Engineer: The target is a spore coat protein from Bacillales, or possibly one domain of it: MAKGLAMHETLEVHEILTLKTSCVTKGTAMLELVEDEDLKKILEEDVQTSTEAIKELKKILKKAQ

The starting design is an 84-residue minibinder: PSEKEELALADKEEREALAVYDERKRTGKGGIFILFITRREIARVFRRERRVIRLKFKRKISPAIAAAVLFIVRLLKKQFALLQ

Backbone model:
């Protein structure tokens, strides 16, 4: 159980989840448009890592409900 | 501003963000955010910013795409502000 999530902590987790979700959505779209391979690799790494973080953040919010 | 000036600003901002992260991690004062923001993620955001700056000044990226990627960098940096 993710004990000790106060109401303000739950809102803060939701805020970071919203930011990461927006960044993944926009980053994924940009992968279709960016031509530079080094920049593409950085974007791919960010999208992959943030997607995993989003899954963990969602689990935490579900347990706090 | 010149390429050198933009890169120097990104370097300065990275040092400041990493210093805040390291202090919050050490003291435990990062609250819940320290669990979901990593040192590696911070460094990667600035690596992305510097790459875009270099491509912009070499004219190897369209201004519209550069602006869009830099907007995403700004959103990512909002995560680091949560540590402060």
């Amino acid at each position: 159980m993710a004990k000790g999530l106060a109401m303000h902590e739950t809102l803060e987790v939701h805020e970071i989840l919203t930011l990461k979700t927006s960044c993944v959505t926009k980053g994924t779209a940009m992968l279709e448009l960016v031509e530079d391979e080094d920049l593409k690799k950085i974007l791919e790494e960010d999208v992959q890592t943030s997607t995993e973080a989003i899954k963990e953040l969602k689990k935490i919010l579900k347990k706090a409900q | 501003p010149s390429e050198k000036e933009e890169l120097a600003l990104a370097d300065k901002e990275e040092r400041e963000a990493l210093a805040v992260y390291d202090e919050r991690k050490r003291t435990g004062k990062g609250g819940i955010f320290i669990l979901f923001i990593t040192r590696r993620e911070i460094a990667r955001v600035f690596r992305r910013e510097r790459r875009v700056i270099r491509l912009k000044f070499k004219r190897k990226i369209s201004p519209a795409i550069a602006a869009a990627v830099l907007f995403i960098v700004r959103l990512l940096k909002k995560q680091f502000a949560l540590l402060q």

How does it sit?

Analyst: It lies against a mostly helical surface. From binder helix 3, Arg44, Arg47, Arg48 and Arg51 meet an acidic stretch of the target made of Asp36, Asp38, Glu45 and Asp46. Helix 4 runs along the target from Ile16 to Leu33, mainly with hydrophobic side chains, and helix 2 reaches target Glu12, Val13, Leu57 and Ile60. All the structures and binding outcomes we discuss are computed, and none is measured.

Engineer: With that design as the current lead, what does the binder swap R44F do?

Analyst: It ranks far worse. Arg44 forms a salt bridge with target Asp46 and a hydrogen bond with Thr49. Phenylalanine still rests against target Ile42 and Glu45 but can make neither polar bond. A new salt bridge from binder Arg40 to target Glu45 apparently cannot compensate.

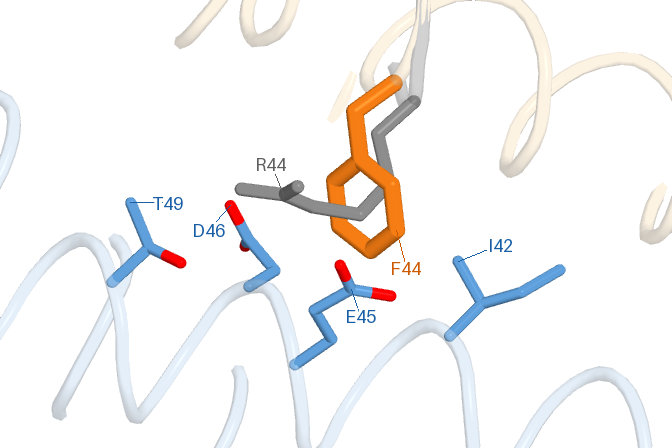
R44F beside target Ile42, Glu45, Asp46 and Thr49, with the old side chain gray, the new one orange and target residues blue. Only one of the repeated predictions is pictured each time, with dashes for its possible hydrogen bonds; the text goes by what most predictions agree on, which may be fewer bonds.

Engineer: What about I65W with Q79M, both in helix 4?

Analyst: The pair is predicted to weaken binding greatly. In the current lead, Ile65 touches target Leu33, and Gln79 hydrogen-bonds to target Lys20. The variant has no reliable placement. Added bulk or the missing amide could be responsible, but the two cannot be separated.

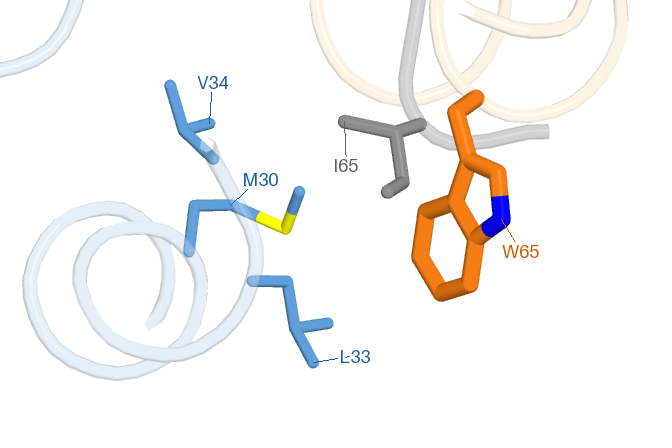
I65W near target Met30, Leu33 and Val34, with the variant laid onto the earlier design's pose.

Engineer: And R47N, in helix 3?

Analyst: That ranks worse. Arg47 lies against target Ile42 and pairs with Glu45, while asparagine holds no lasting contact. It is probably too short to cross the gap, and it has no charge to offer the glutamate.

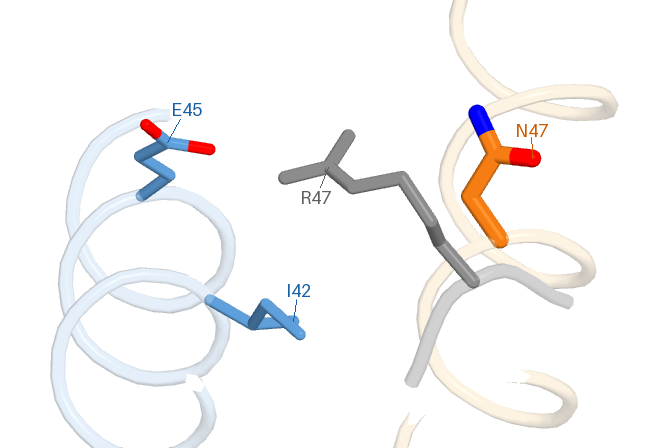
R47N with target Ile42 and Glu45.

Engineer: How do A68I and L75F fare together?

Analyst: They are predicted to destabilize the complex severely. On helix 4, Ala68 meets target Met30, and Leu75 meets target Cys23 and Lys26. With both enlarged, no dependable pose emerges. This face may have little spare room, though neither swap can be blamed individually.

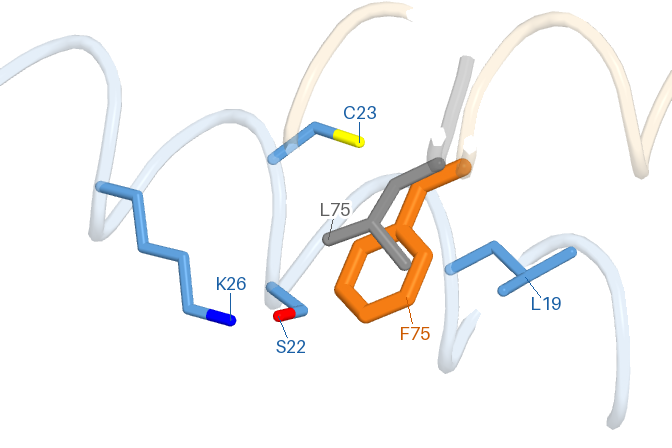
L75F among target Leu19, Ser22, Cys23 and Lys26.

Engineer: What happens with I61Y and L82N?

Analyst: This variant is expected to be a much weaker binder. Ile61, in a binder loop, only grazes target Leu39, while Leu82 in helix 4 covers target Ile16. The variant's position is too uncertain for contacts to explain the drop.

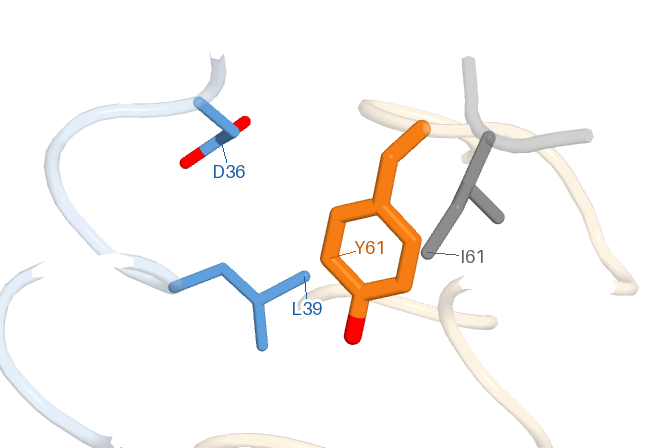
I61Y near target Asp36 and Leu39.

Engineer: How does R44H compare with the current lead?

Analyst: It ranks far worse. The bonds to target Asp46 and Thr49 disappear, the binder shifts, and histidine merely brushes target Glu15. Being short and mostly neutral, it seems unable to anchor helix 3 as arginine does.

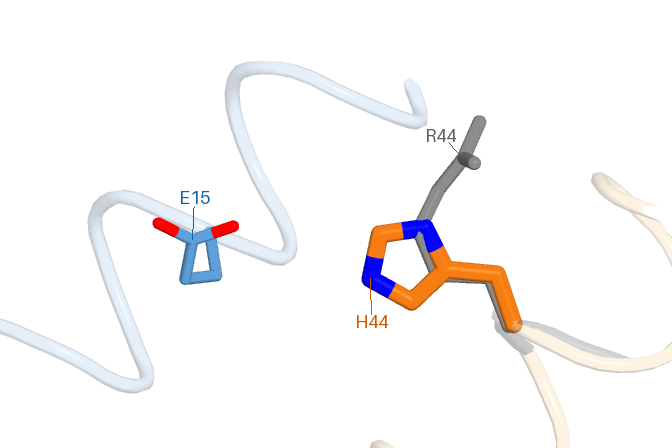
R44H and target Glu15, with the old binder laid onto the new pose.

Engineer: What about I65Y plus A68L?

Analyst: Together they are predicted to be very harmful. Ile65 and Ala68 sit against target Leu33 and Met30, respectively, and the variant finds no trustworthy pose. Crowding at this end of helix 4 is plausible, since both side chains grow.

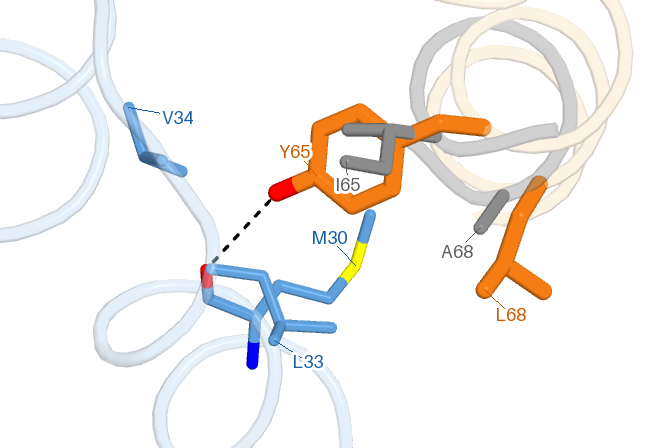
I65Y and A68L by target Met30, Leu33 and Val34.

Engineer: And L82H?

Analyst: It is predicted to be harmless, with no gain, so the current lead stays. Histidine keeps leucine's contact with target Ile16 and adds Glu12 and Glu15. Those acidic neighbours may be why a polar side chain is tolerated.

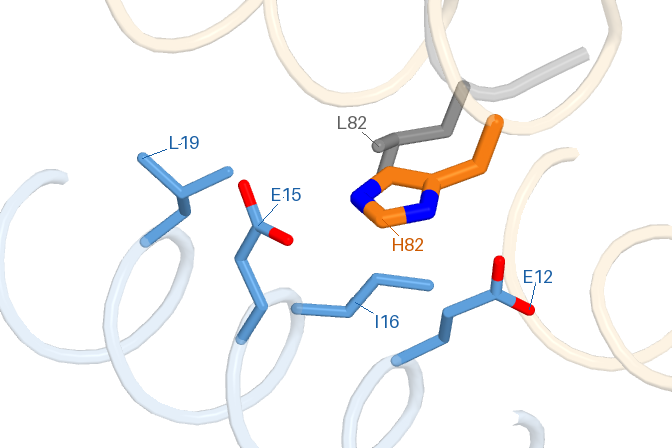
L82H with target Glu12, Glu15, Ile16 and Leu19.

Engineer: What comes of I32V with R44Y?

Analyst: The variant ranks far worse and sits differently on the target. Position 32, in helix 2, moves from target Val13 to Met30. Tyr44 leaves the acidic stretch, hydrogen-bonding to target Glu15 and touching Leu19. Losing Arg44 is the likely cause, given the single swaps there, although I32V may contribute.

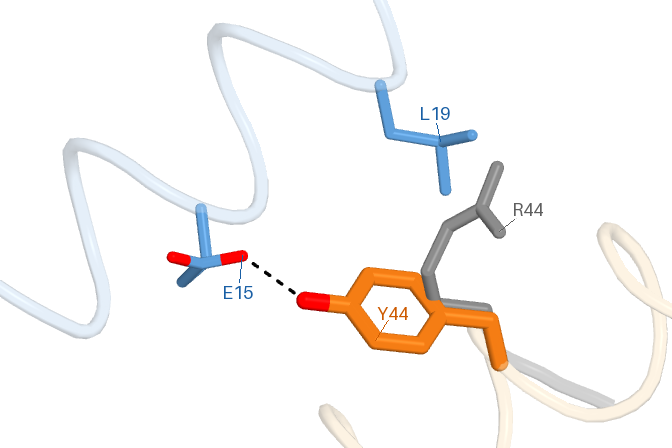
R44Y near target Glu15 and Leu19, with the old binder laid onto the new pose.

Engineer: What does F33R do in helix 2?

Analyst: It is predicted to strengthen binding, and this variant becomes the current lead. Phe33 touches only target Glu12. Arginine keeps that contact, adds a salt bridge to it and reaches target Ile16. A flexible chain may fit this spot better than a rigid ring, and this comparison alone doesn't show that the charge matters.

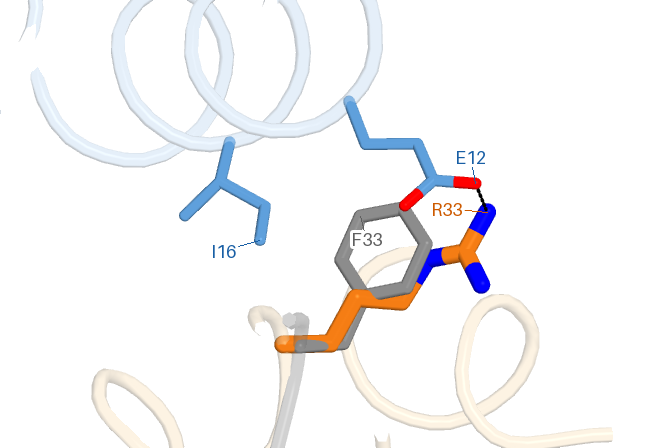
F33R beside target Glu12 and Ile16.

Engineer: With Arg33 carried forward, how does F71D do?

Analyst: It ranks about the same and is not kept. Phe71, in helix 4, leans on target Lys26, whereas aspartate makes no stable contact despite its opposite charge. The ring probably contributes little.

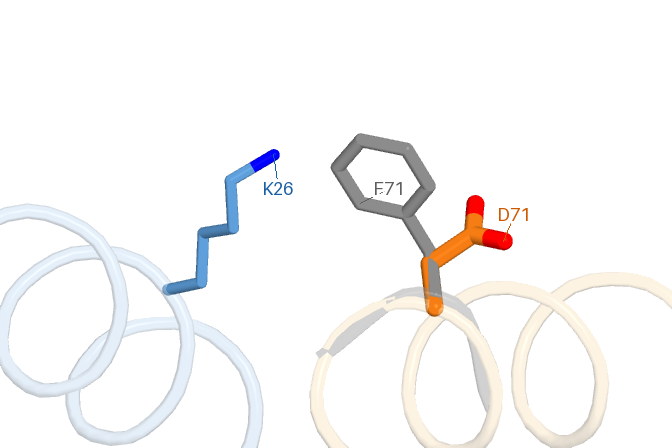
F71D and target Lys26.

Engineer: And I32N with R48H?

Analyst: That combination is expected to be a weaker binder. Ile32 nestles against target Leu5, Glu9 and Val13, and asparagine loses that packing. His48 still touches target Ile42 and Leu43, but a hydrogen bond replaces the salt bridge to Asp46. Either loss could matter.

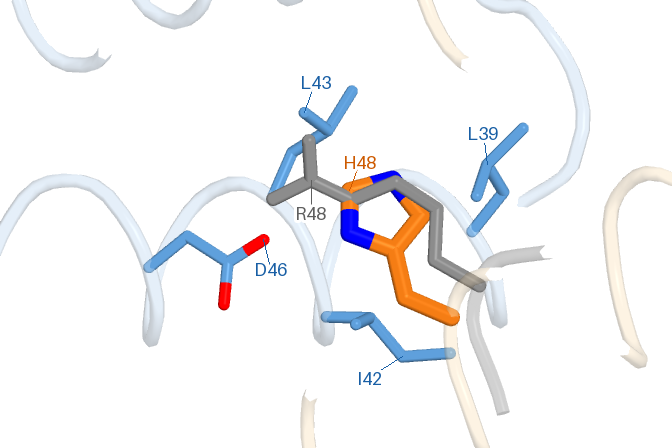
R48H among target Leu39, Ile42, Leu43 and Asp46.

Engineer: How about R48Y with Q79D?

Analyst: The ranking hardly moves, so neither swap is kept. Tyr48 gives up the salt bridge to target Asp46 but extends its packing to Leu39. Asp79 trades glutamine's packing and hydrogen bond for a salt bridge with target Lys20. Binder Arg33 also loses hold of target Glu12, so gains and losses may cancel.

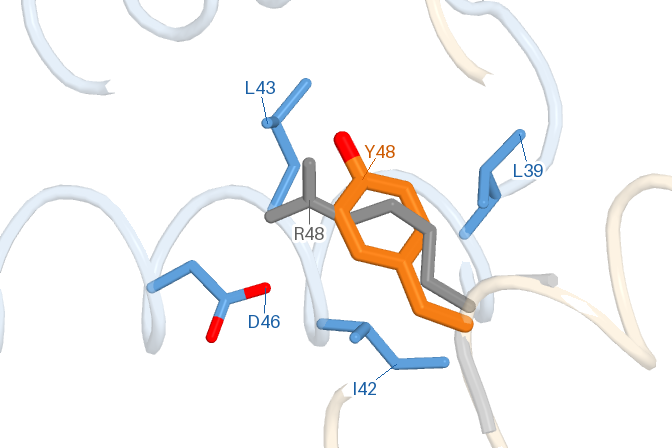
R48Y with target Leu39, Ile42, Leu43 and Asp46.

Engineer: What does R33L do?

Analyst: It ranks level with the current lead, which keeps Arg33. Leucine touches target Glu12 and Ile16 without a salt bridge. That suggests the advantage over phenylalanine comes more from shape and from reaching Ile16 than from charge.

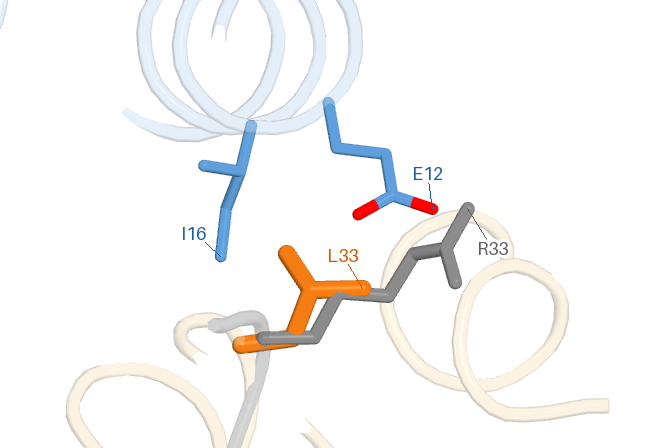
R33L beside target Glu12 and Ile16.

Engineer: And R48Y by itself?

Analyst: It is predicted to be harmless, and Arg48 stays. Tyrosine loses the salt bridge to target Asp46 while lying across Leu39, Ile42 and Leu43. Hydrophobic packing can apparently stand in for charge here, unlike at binder position 44.

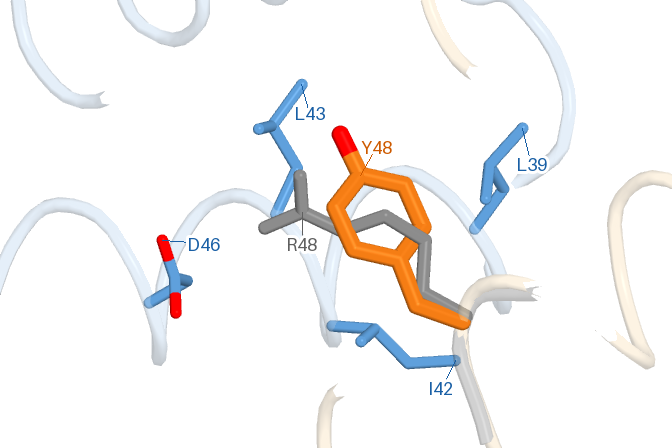
R48Y near target Leu39, Ile42, Leu43 and Asp46.

Engineer: What about A68G with L76H, in helix 4?

Analyst: The pair is predicted to stabilize the complex, and both swaps join Arg33 in the current lead. Gly68 retains only a trace of alanine's contact with target Met30. His76 preserves leucine's contact with target Cys23 and adds a hydrogen bond to Asp46, while binder Leu75 now reaches target Ser22. The new bond may help, or glycine may let the helix settle, but neither swap is seen alone.

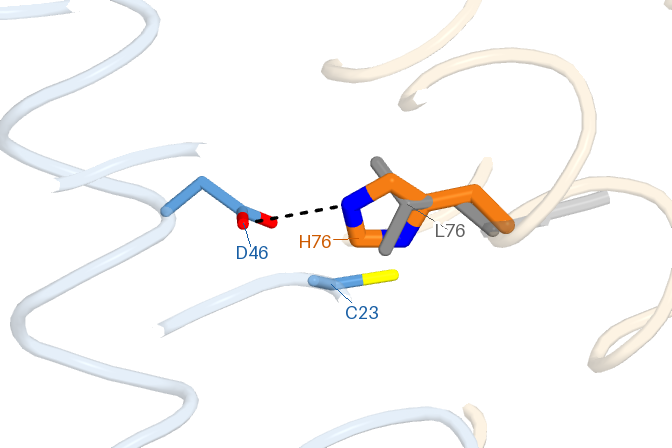
L76H with target Cys23 and Asp46.

Engineer: On that background, how does L82R fare?

Analyst: Predicted binding is essentially unchanged, so Leu82 remains. Leucine rests on target Glu15 and Ile16, and arginine exchanges that packing for a salt bridge to Glu15. This mixed patch seems to accept either kind of contact.

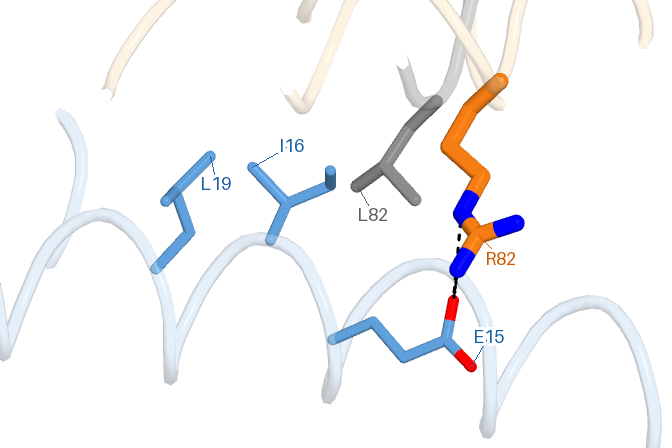
L82R by target Glu15, Ile16 and Leu19.

Engineer: And I65L?

Analyst: It ranks about the same and is not adopted. Isoleucine touches target Met30 and Leu33, while leucine meets Leu39 instead. Binder Lys60 also gains salt bridges to target Asp36 and Asp38. A hydrophobic side chain of equal size appears to be tolerated.

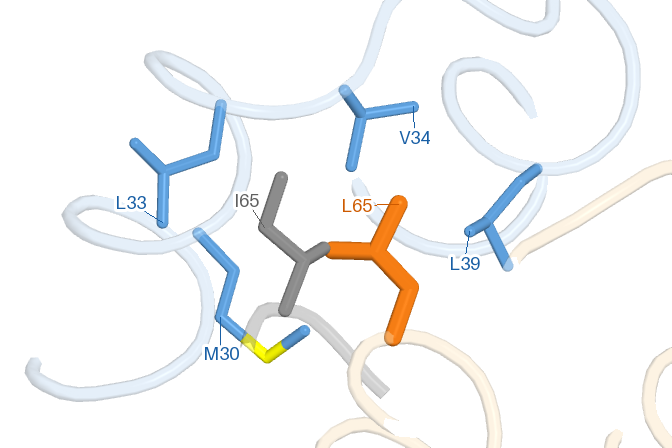
I65L among target Met30, Leu33, Val34 and Leu39.

Engineer: What does L55R do in helix 3?

Analyst: It is predicted to weaken binding. Leu55 lies against target Asp36 and Leu39. Arginine forms a salt bridge with that aspartate but gives up the packing. A charge pair on a target loop is probably worth less here than covering the leucine.

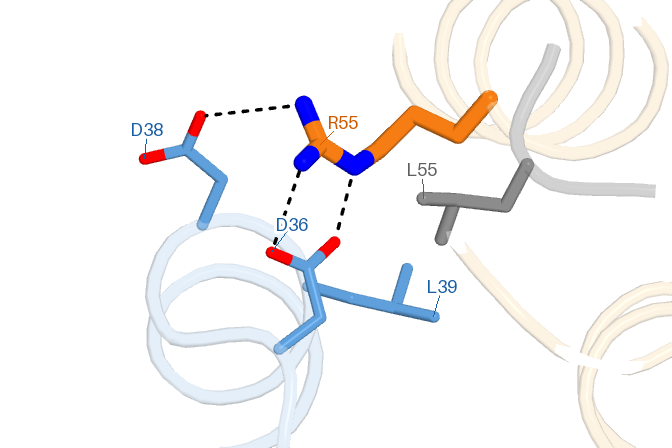
L55R near target Asp36, Asp38 and Leu39.

Engineer: Which design is best overall?

Analyst: The one carrying F33R, A68G and L76H. It ranks far better than the start, and its interface is predicted with confidence. Its sequence is: PSEKEELALADKEEREALAVYDERKRTGKGGIRILFITRREIARVFRRERRVIRLKFKRKISPAIAAGVLFIVRLHKKQFALLQ

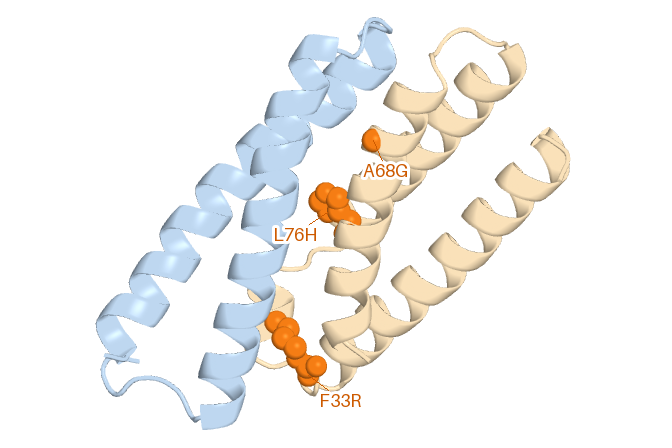
The whole final complex, with the target pale blue, the binder pale orange and the changes F33R, A68G and L76H as orange spheres.

Engineer: So what does this target want from a binder?

Analyst: The predictions favor arginines on helix 3 facing the target's acidic stretch. Arg44, bonded to target Asp46 and Thr49, has the clearest support, followed by Arg47 opposite target Glu45. Position 48 accepts arginine or tyrosine, while position 55 does better with leucine against target Leu39 than with another arginine.

On helix 2, they favor arginine or leucine at position 33, reaching target Ile16, and possibly a hydrophobic residue at 32. On helix 4, they favor isoleucine or leucine at 65, and Gly68 together with His76, which bonds to target Asp46. Positions 71 and 82 are more permissive.

They argue against replacing Arg44 with a ring, shortening Arg47, or assuming that any added salt bridge helps. Extra bulk at binder positions 65, 68 and 75 also looks risky, though that evidence comes only from paired swaps.